The binder covers a mostly helical face of the DnaB-like helicase N-terminal domain protein from Orientia tsutsugamushi. Methionine, alanine and phenylalanine side chains make this surface largely hydrophobic, with asparagines and a glutamate alongside them. The binder is a 69-residue minibinder that meets it with three strands, a helix and nearby loops.

Target sequence: MEKDLAKIAPSNIQAEQMILGAILINNRTLYNINEFLLPEHFYEPLHGKIYKSINLIISKGISATVISLKNMLGNEPHLRK

Starting binder: GFKKVTLRIAYKSKEEAEREKRELEKRLRKARERKPNPDVEIRVDGIEYDEENRLYRVIVNIWINIDAQ

The predicted pose of the binder on its target:
Amino acid sequence: MEKDLAKIAPSNIQAEQMILGAILINNRTLYNINEFLLPEHFYEPLHGKIYKSINLIISKGISATVISLKNMLGNEPHLRK
Amino acid sequence: GFKKVTLRIAYKSKEEAEREKRELEKRLRKARERKPNPDVEIRVDGIEYDEENRLYRVIVNIWINIDAQ
């Protein structure tokens, strides 16, 4: 039975978008979210890659913004957010 | 304001889900003591069993203040 996957997928995708967006607005929240969330936990693989990129940016002492994320993902048009 | 996000993290076995839930609760408790952040509240609210897919889902509710900056 795979019909419930469609119901779950839209809800998870929206939740994933909201959490990524919130981190970009308030980078300090990443330290709290990192305690439980890994890139492989994301239902949408692109969101997991974005989350990993945000972690890399912040680990280098750089602010994660839409601009710095786009620069990291630059040549990957399907990965742009 | 605060936005609520609910994540459901799937594990194949009950033992794995329970272990991961306990580990998450421990890490979150330590993080609150070490570096409290009023802009984020994270709660592990239990485990749901999905009989159809035979998966155990750890329920994590997250409240994030997106107006804090």

At the start, the binder's first strand lies against target A15, M18, L37 and H41. Binder L24, I42, V60 and I62 gather around target F36, and binder R34 forms a salt bridge with target E35. All structures and binding outcomes here come from computation, not measurement. Each mutant is built on the reference, the best design so far, and compared with it.

## Mutant 1

I66F has a positive predicted effect. In the loop after the binder's third strand, isoleucine reaches only target A22, whereas phenylalanine also covers M18 and I25. The larger ring probably buries more of this hydrophobic patch. The mutant becomes the reference.

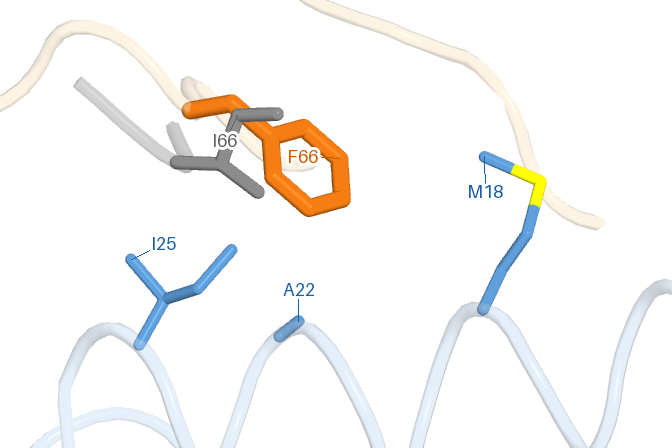
I66F beside target M18, A22 and I25, with the old side chain in gray, the new one in orange and target residues in blue. Here and below, any dashes link polar atoms that lie close in one sampled model; some don't hold up in repeat predictions, and the text doesn't count them.

## Mutant 2

For L7P, the predicted effect is strongly negative. In the reference, this first-strand leucine rests against target I19, F36 and L37; with proline, no reliable complex emerges. Proline lacks both leucine's reach and a backbone amide hydrogen, so it may disrupt the strand as well as the contact. L7 stays.

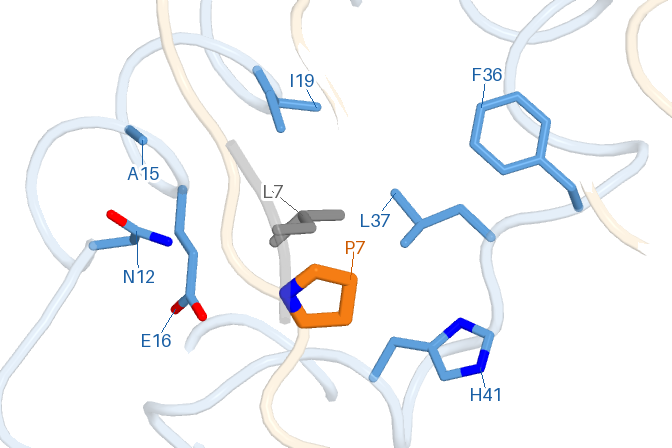
L7P with target N12, A15, E16, I19, F36, L37 and H41.

## Mutant 3

R8V+Y11L+V60F comes out negative in the prediction and is dropped. On the reference's first strand, R8 only grazes target S11 and N12, and Y11 has no stable partner, while third-strand V60 meets target F36. The mutant cannot be placed with confidence. Crowding by the new phenylalanine is plausible, but the substitutions are not separated.

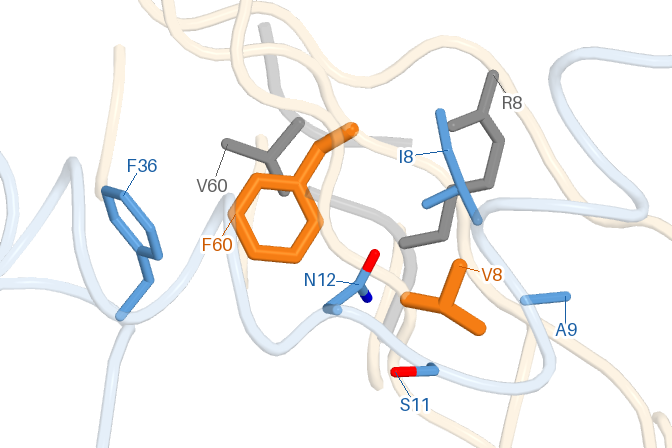
R8V and V60F near target I8, S11, N12 and F36.

## Mutant 4

The predicted effect of K3Q+V5A+E52Y is positive. On the first strand, Q3 retains the contact with target M18, and the smaller A5 still touches target A15, M18 and I19. Loop position 52 has no lasting contact before or after. The gains lie elsewhere: binder R27 reaches target L38, binder L28 meets target F36, and binder K35 hydrogen-bonds to target N34, although some contacts with target N32 and I33 disappear. A subtle resettling of the binder may be responsible. All three substitutions carry forward.

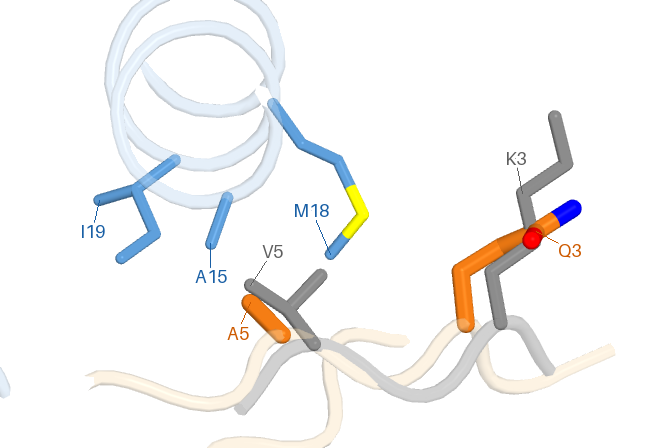
V5A and K3Q against target A15, M18 and I19.

## Mutant 5

L28A+R34N+R57Y gives a positive predicted effect. In the binder helix, A28 still touches target F36, while N34 gives up the arginine's salt bridge to target E35. Third-strand Y57 keeps the contact with target I8. New hydrogen bonds join binder R27 to the backbone of target E35, and the backbone of binder A31 to target N32. Smaller side chains may let the helix settle closer, though no single substitution can be credited. This is the new reference.

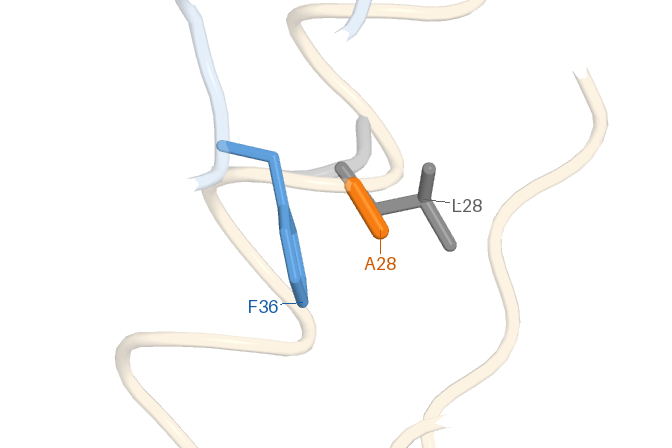
L28A next to target F36.

## Mutant 6

With N37D+I64L+A68G, the predicted effect is neutral. Loop residue D37 stays against target N32 but loses the asparagine's hydrogen bonds to the backbone of target R28 and Y31. Third-strand L64 trades target T29 for M18 while keeping I19 and A22, and binder position 68 has little contact to lose. The changes may be tolerated or may cancel, and the reference is unchanged.

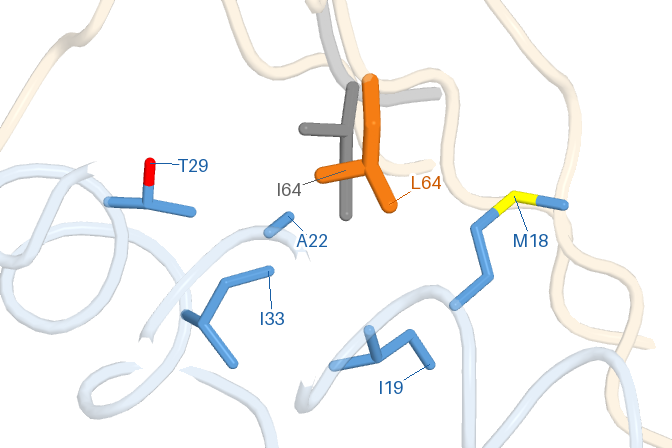
I64L among target M18, I19, A22, T29 and I33.

## Mutant 7

F2W+K35H+I64L has a large negative predicted effect. Binder position 2 remains off the interface, and L64 shifts as in mutant 6. In the loop after the helix, H35 hydrogen-bonds to target E35 but lacks lysine's salt bridge to it and the hydrogen bond to target N34. That loss is the likeliest cause. None of the three is kept.

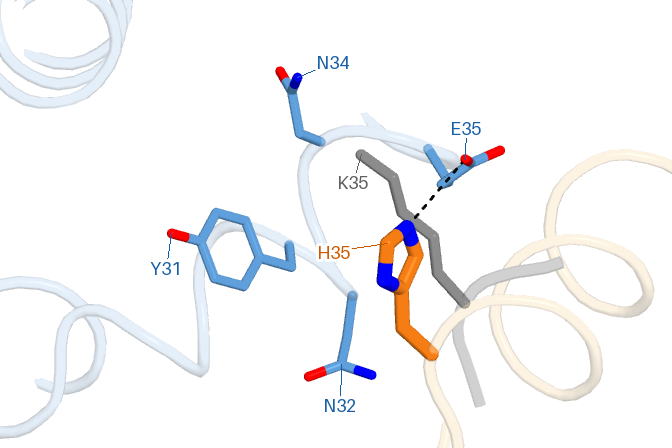
K35H facing target Y31, N32, N34 and E35.

## Mutant 8

K35H alone is strongly negative in the prediction, so it suffices to account for mutant 7. Histidine still lies against target Y31 and E35, but the salt bridge and the hydrogen bond to target N34 vanish again. Lysine's long, positively charged side chain appears to suit this acidic spot better than a shorter, mostly neutral ring. K35 stays.

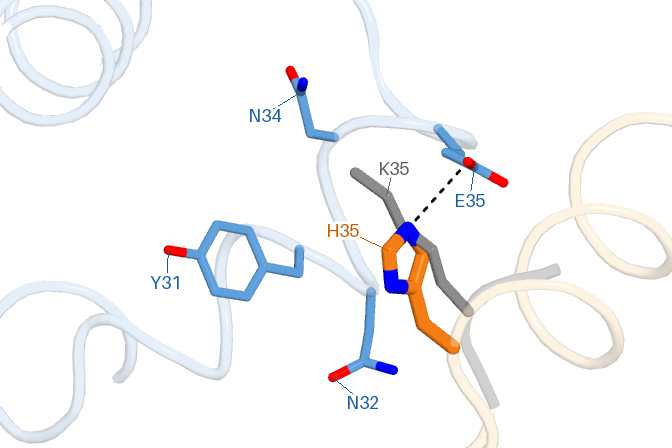
K35H on its own, with target Y31, N32, N34 and E35.

## Mutant 9

The predicted effect of R32E+V60E+A68E is sharply negative, and the mutant is discarded. Binder positions 32, in the helix, and 68, near the chain's end, hardly engage the target in either form. E60 still adjoins target F36, but puts a carboxylate where valine offers a nonpolar surface. The cost of burying that charge is a likely contributor.

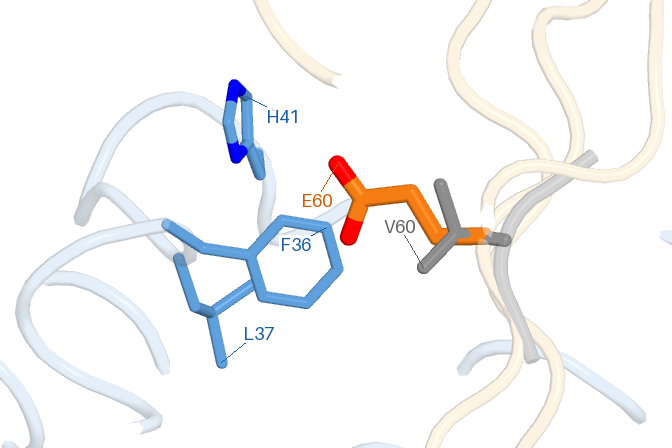
V60E near target F36, L37 and H41.

## Mutant 10

R8S+V40A+N53S yields a negative predicted effect. S8 keeps its backbone hydrogen bond to target N12 but no longer reaches target I8. Second-strand A40 retains target I33 and gains a backbone hydrogen bond to N32, yet loses valine's packing against T29 and N32. Loop position 53 is peripheral. The shorter side chains probably cover too little surface, and the reference stands.

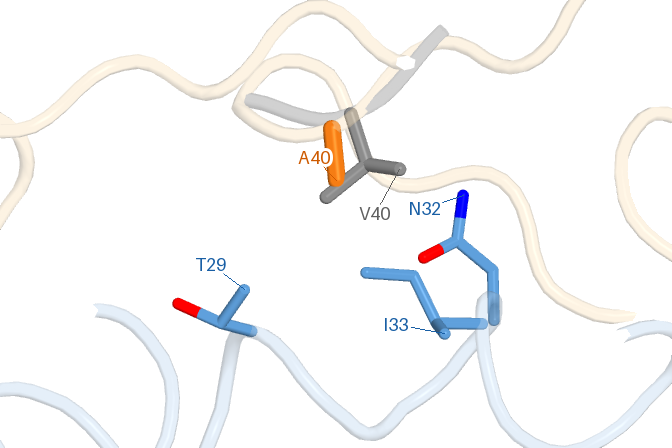
V40A beside target T29, N32 and I33.

## Mutant 11

For K4E+R8E+L24Q, the prediction is strongly negative. Binder position 4 only brushes target M18 either way. E8 loses the contact with target I8, and in the helix Q24 sets a polar amide against target F36, which also loses touch with binder A28. Poorer nonpolar cover or the charge reversals could be responsible. The set is not retained.

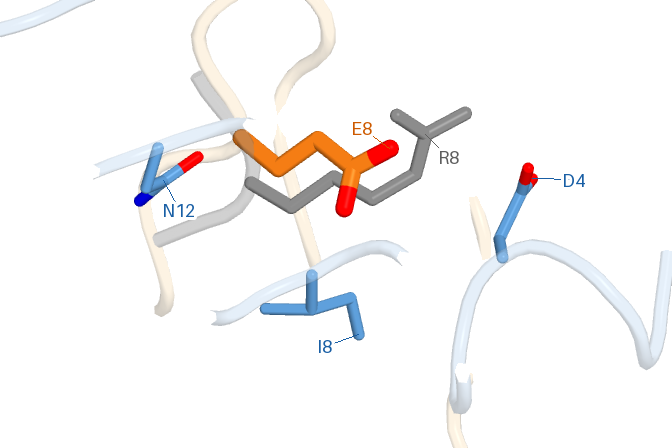
R8E with target D4, I8 and N12.

## Mutant 12

Q3V has a negative predicted effect, so Q3 stays. Both side chains touch target M18. Binder A5 loses its own contact with M18, but that also happens in the neutral mutant 6, so the contacts do not clearly explain this result.

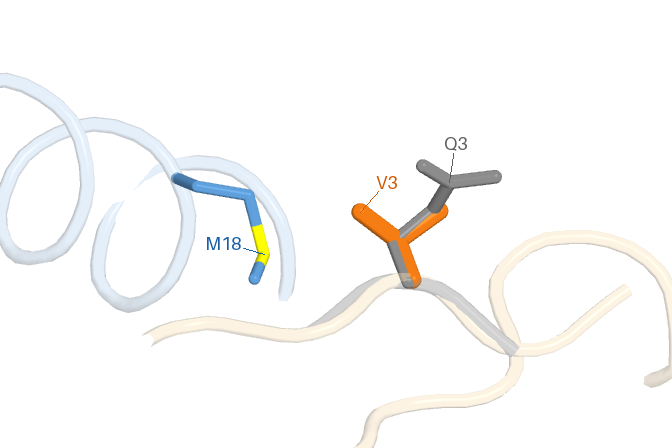
Q3V alongside target M18.

## Mutant 13

L7F+A28Y+V44D produces a large negative predicted effect. F7 spreads beyond target I19 to A15, E16, L37 and F42, and Y28 remains on target F36. Second-strand D44 loses valine's contact with F36, while binder R27 loses its hydrogen bond to the backbone of target E35. Added bulk or a charge beside the hydrophobic patch may outweigh the wider contact. The reference holds.

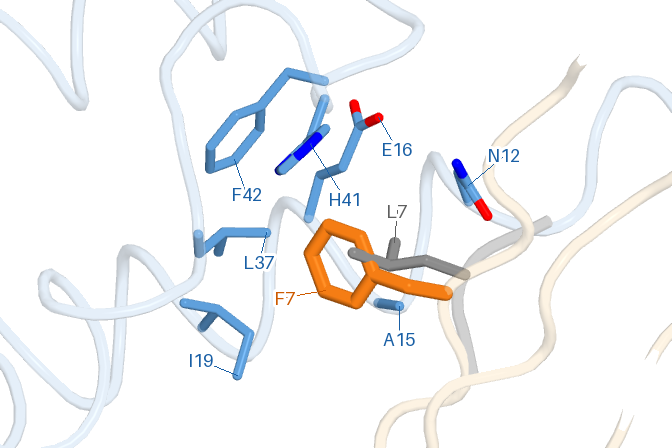
L7F amid target A15, E16, I19, L37 and F42.

## Mutant 14

The predicted effect of K35H+N53T+I64L is strongly negative. T53 makes no lasting contact, and L64 again swaps target T29 for M18. H35 once more forfeits the salt bridge to target E35 and the hydrogen bond to target N34. Given mutant 8, histidine is the probable cause, and its companions do not rescue it. Nothing carries forward.

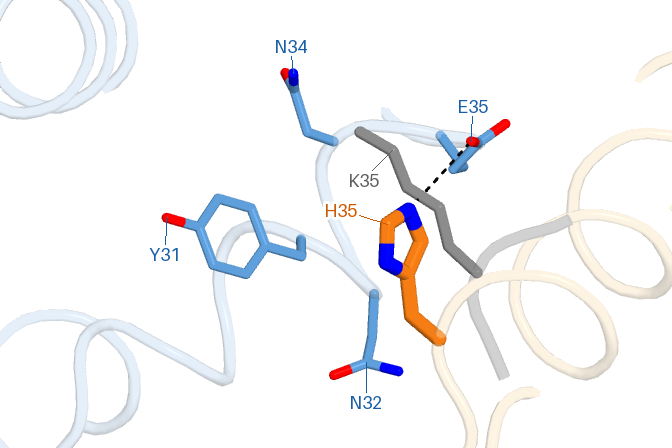
K35H in this combination, beside target Y31, N32, N34 and E35.

## Mutant 15

R8N+I9Q+V44Y is heavily negative in the prediction and is set aside. In the reference, binder R8 engages target I8 and N12, binder I9 leans on target H41, and binder V44 meets target F36. Each replacement makes only glancing contact, even the large tyrosine. The first and second strands seem to loosen their hold together.

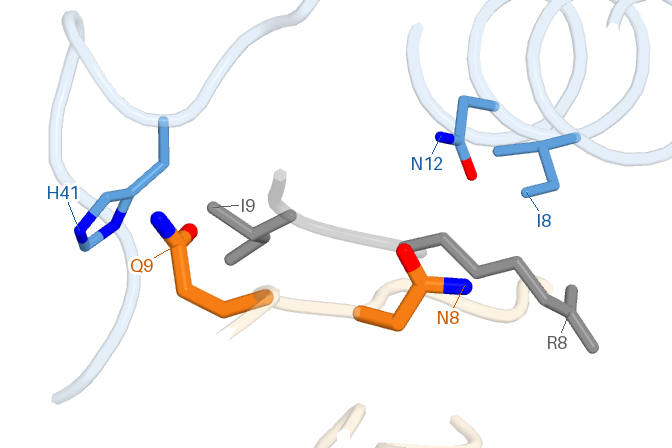
R8N and I9Q with target I8, N12 and H41.

## Mutant 16

I9W+N37R+D39N leaves the prediction essentially unchanged. W9 stays on target H41 and adds a hydrogen bond to its backbone. Binder R37 gives up target Y31 and N32, bonding through its own backbone to target R28. Binder N39 exchanges a salt bridge with target R28 for hydrogen bonds to T29 and N32. Gains and losses appear to balance, and the reference remains.

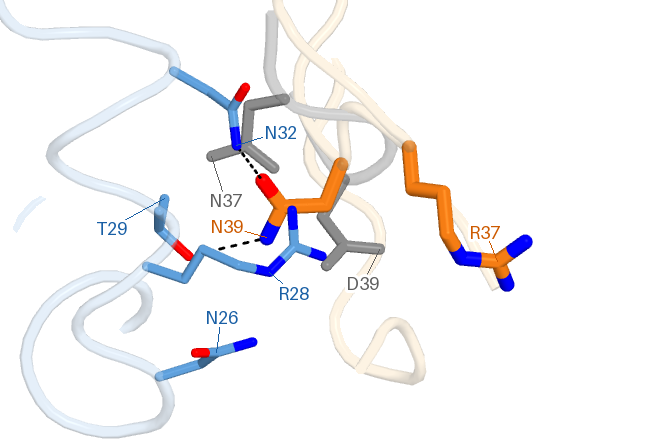
N37R and D39N near target N26, R28, T29 and N32, with the old binder overlaid on the new pose.

## Mutant 17

With R27Q+V40E+Y57L, the predicted effect is strongly negative. The binder docks differently: Q27 leaves target E35, F36 and L38 for I67, E40 merely skims target K70, and L57 moves from target I8 to M18. Losing the arginine, or placing a charge where valine meets target I33, may disfavor the original arrangement. The mutant is dropped.

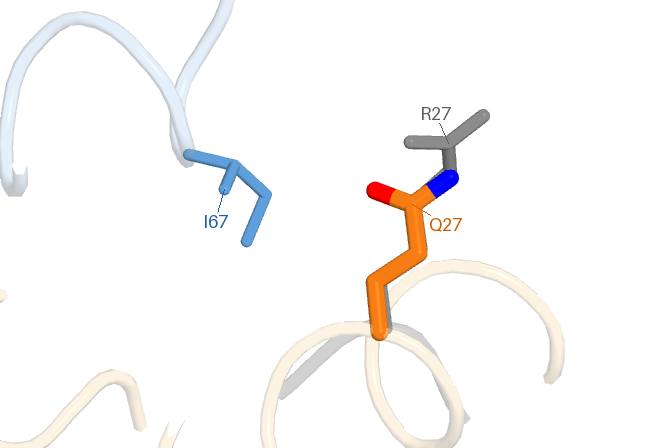
R27Q and target I67, with the old binder superimposed on the new pose.

## Mutant 18

R27M+A31R+Y52H has a large negative predicted effect. M27 keeps target F36 but loses L38 and the hydrogen bond to the backbone of E35. Binder R31 still bonds to target N32 but leaves E35, and H52 has no stable partner. Binder K35 also loses its links to target Y31, N32 and N34, suggesting that the altered helix displaces the following loop. The reference is retained.

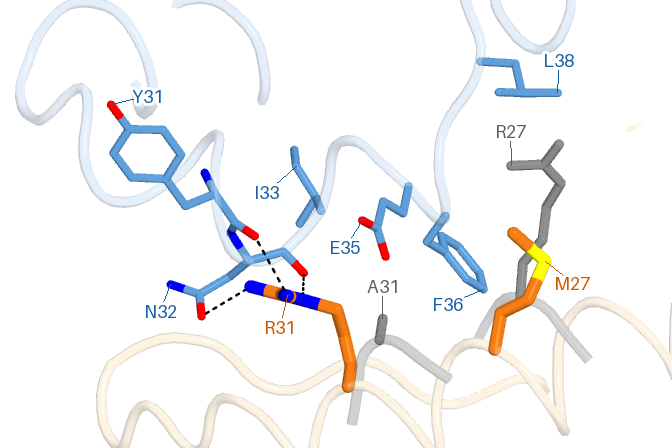
R27M and A31R opposite target Y31, N32, E35, F36 and L38.

## Mutant 19

For L7F+R8A+R27E, the predicted effect is sharply negative. The binder adopts another orientation, with F7 moving from target I19 to L20, L24, I50 and L69. A8 shifts from target I8 and N12 to Q17 and M18, and E27 lands on target I67. In the original position, glutamate could not donate arginine's hydrogen bond and might repel target E35, though its role is not isolated. These substitutions are not kept.

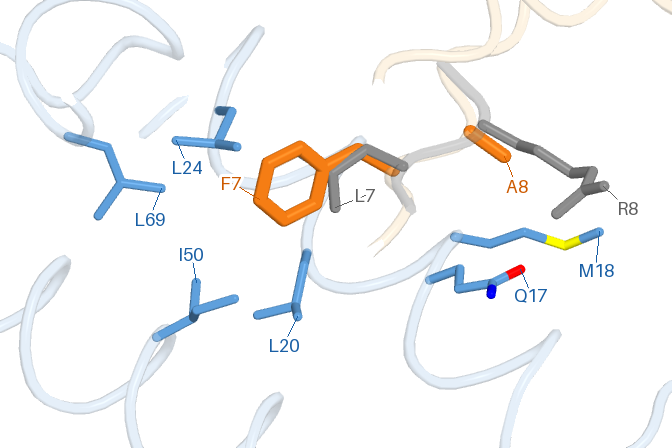
L7F and R8A with target Q17, M18, L20, L24, I50 and L69, the old binder overlaid on the new pose.

## The final design

The best design is mutant 5, which carries K3Q+V5A+L28A+R34N+E52Y+R57Y+I66F. Relative to the start, the predicted effect is strongly positive, and the interface is modelled with confidence.

Final binder: GFQKATLRIAYKSKEEAEREKRELEKRARKARENKPNPDVEIRVDGIEYDEYNRLYYVIVNIWINFDAQ

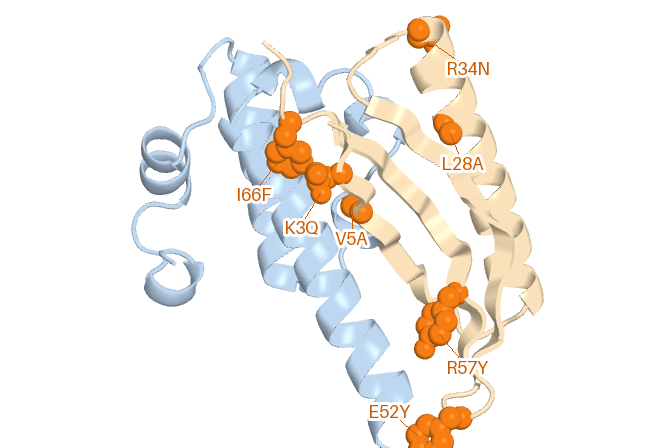
The final complex, with the target in pale blue, the binder in pale orange and side chains that differ from the start as orange spheres.

## What the target wants

The predictions favor nonpolar cover over the target's hydrophobic patches. An aromatic ring at binder position 66 suits target M18, A22 and I25, a preference supported by a single substitution. Nearby, binder A5, L7 and I64 cover target I19, and glutamine is preferred to valine at binder position 3. Around target F36, the favored binder residues are small or medium aliphatics (L24, A28, I42, V44 and V60), with binder V40 against target T29 and I33.

Along the polar stretch around target E35, the predictions favor long, basic side chains. The clearest case is binder K35, which pairs with E35 and which histidine cannot replace. Binder R27 and a small A31 also appear useful there, as does binder R8 against target I8, although that evidence comes from combined substitutions. Binder positions 9, 37, 39 and 64 accept some variation without a net gain.

The predictions argue against proline at binder position 7 and, less certainly, against charged or polar residues at 24, 40, 44 and 60, or large aromatics at 7, 28, 44 and 60. Overall, they favor a close, nonpolar fit around target F36, flanked by basic side chains that reach target E35.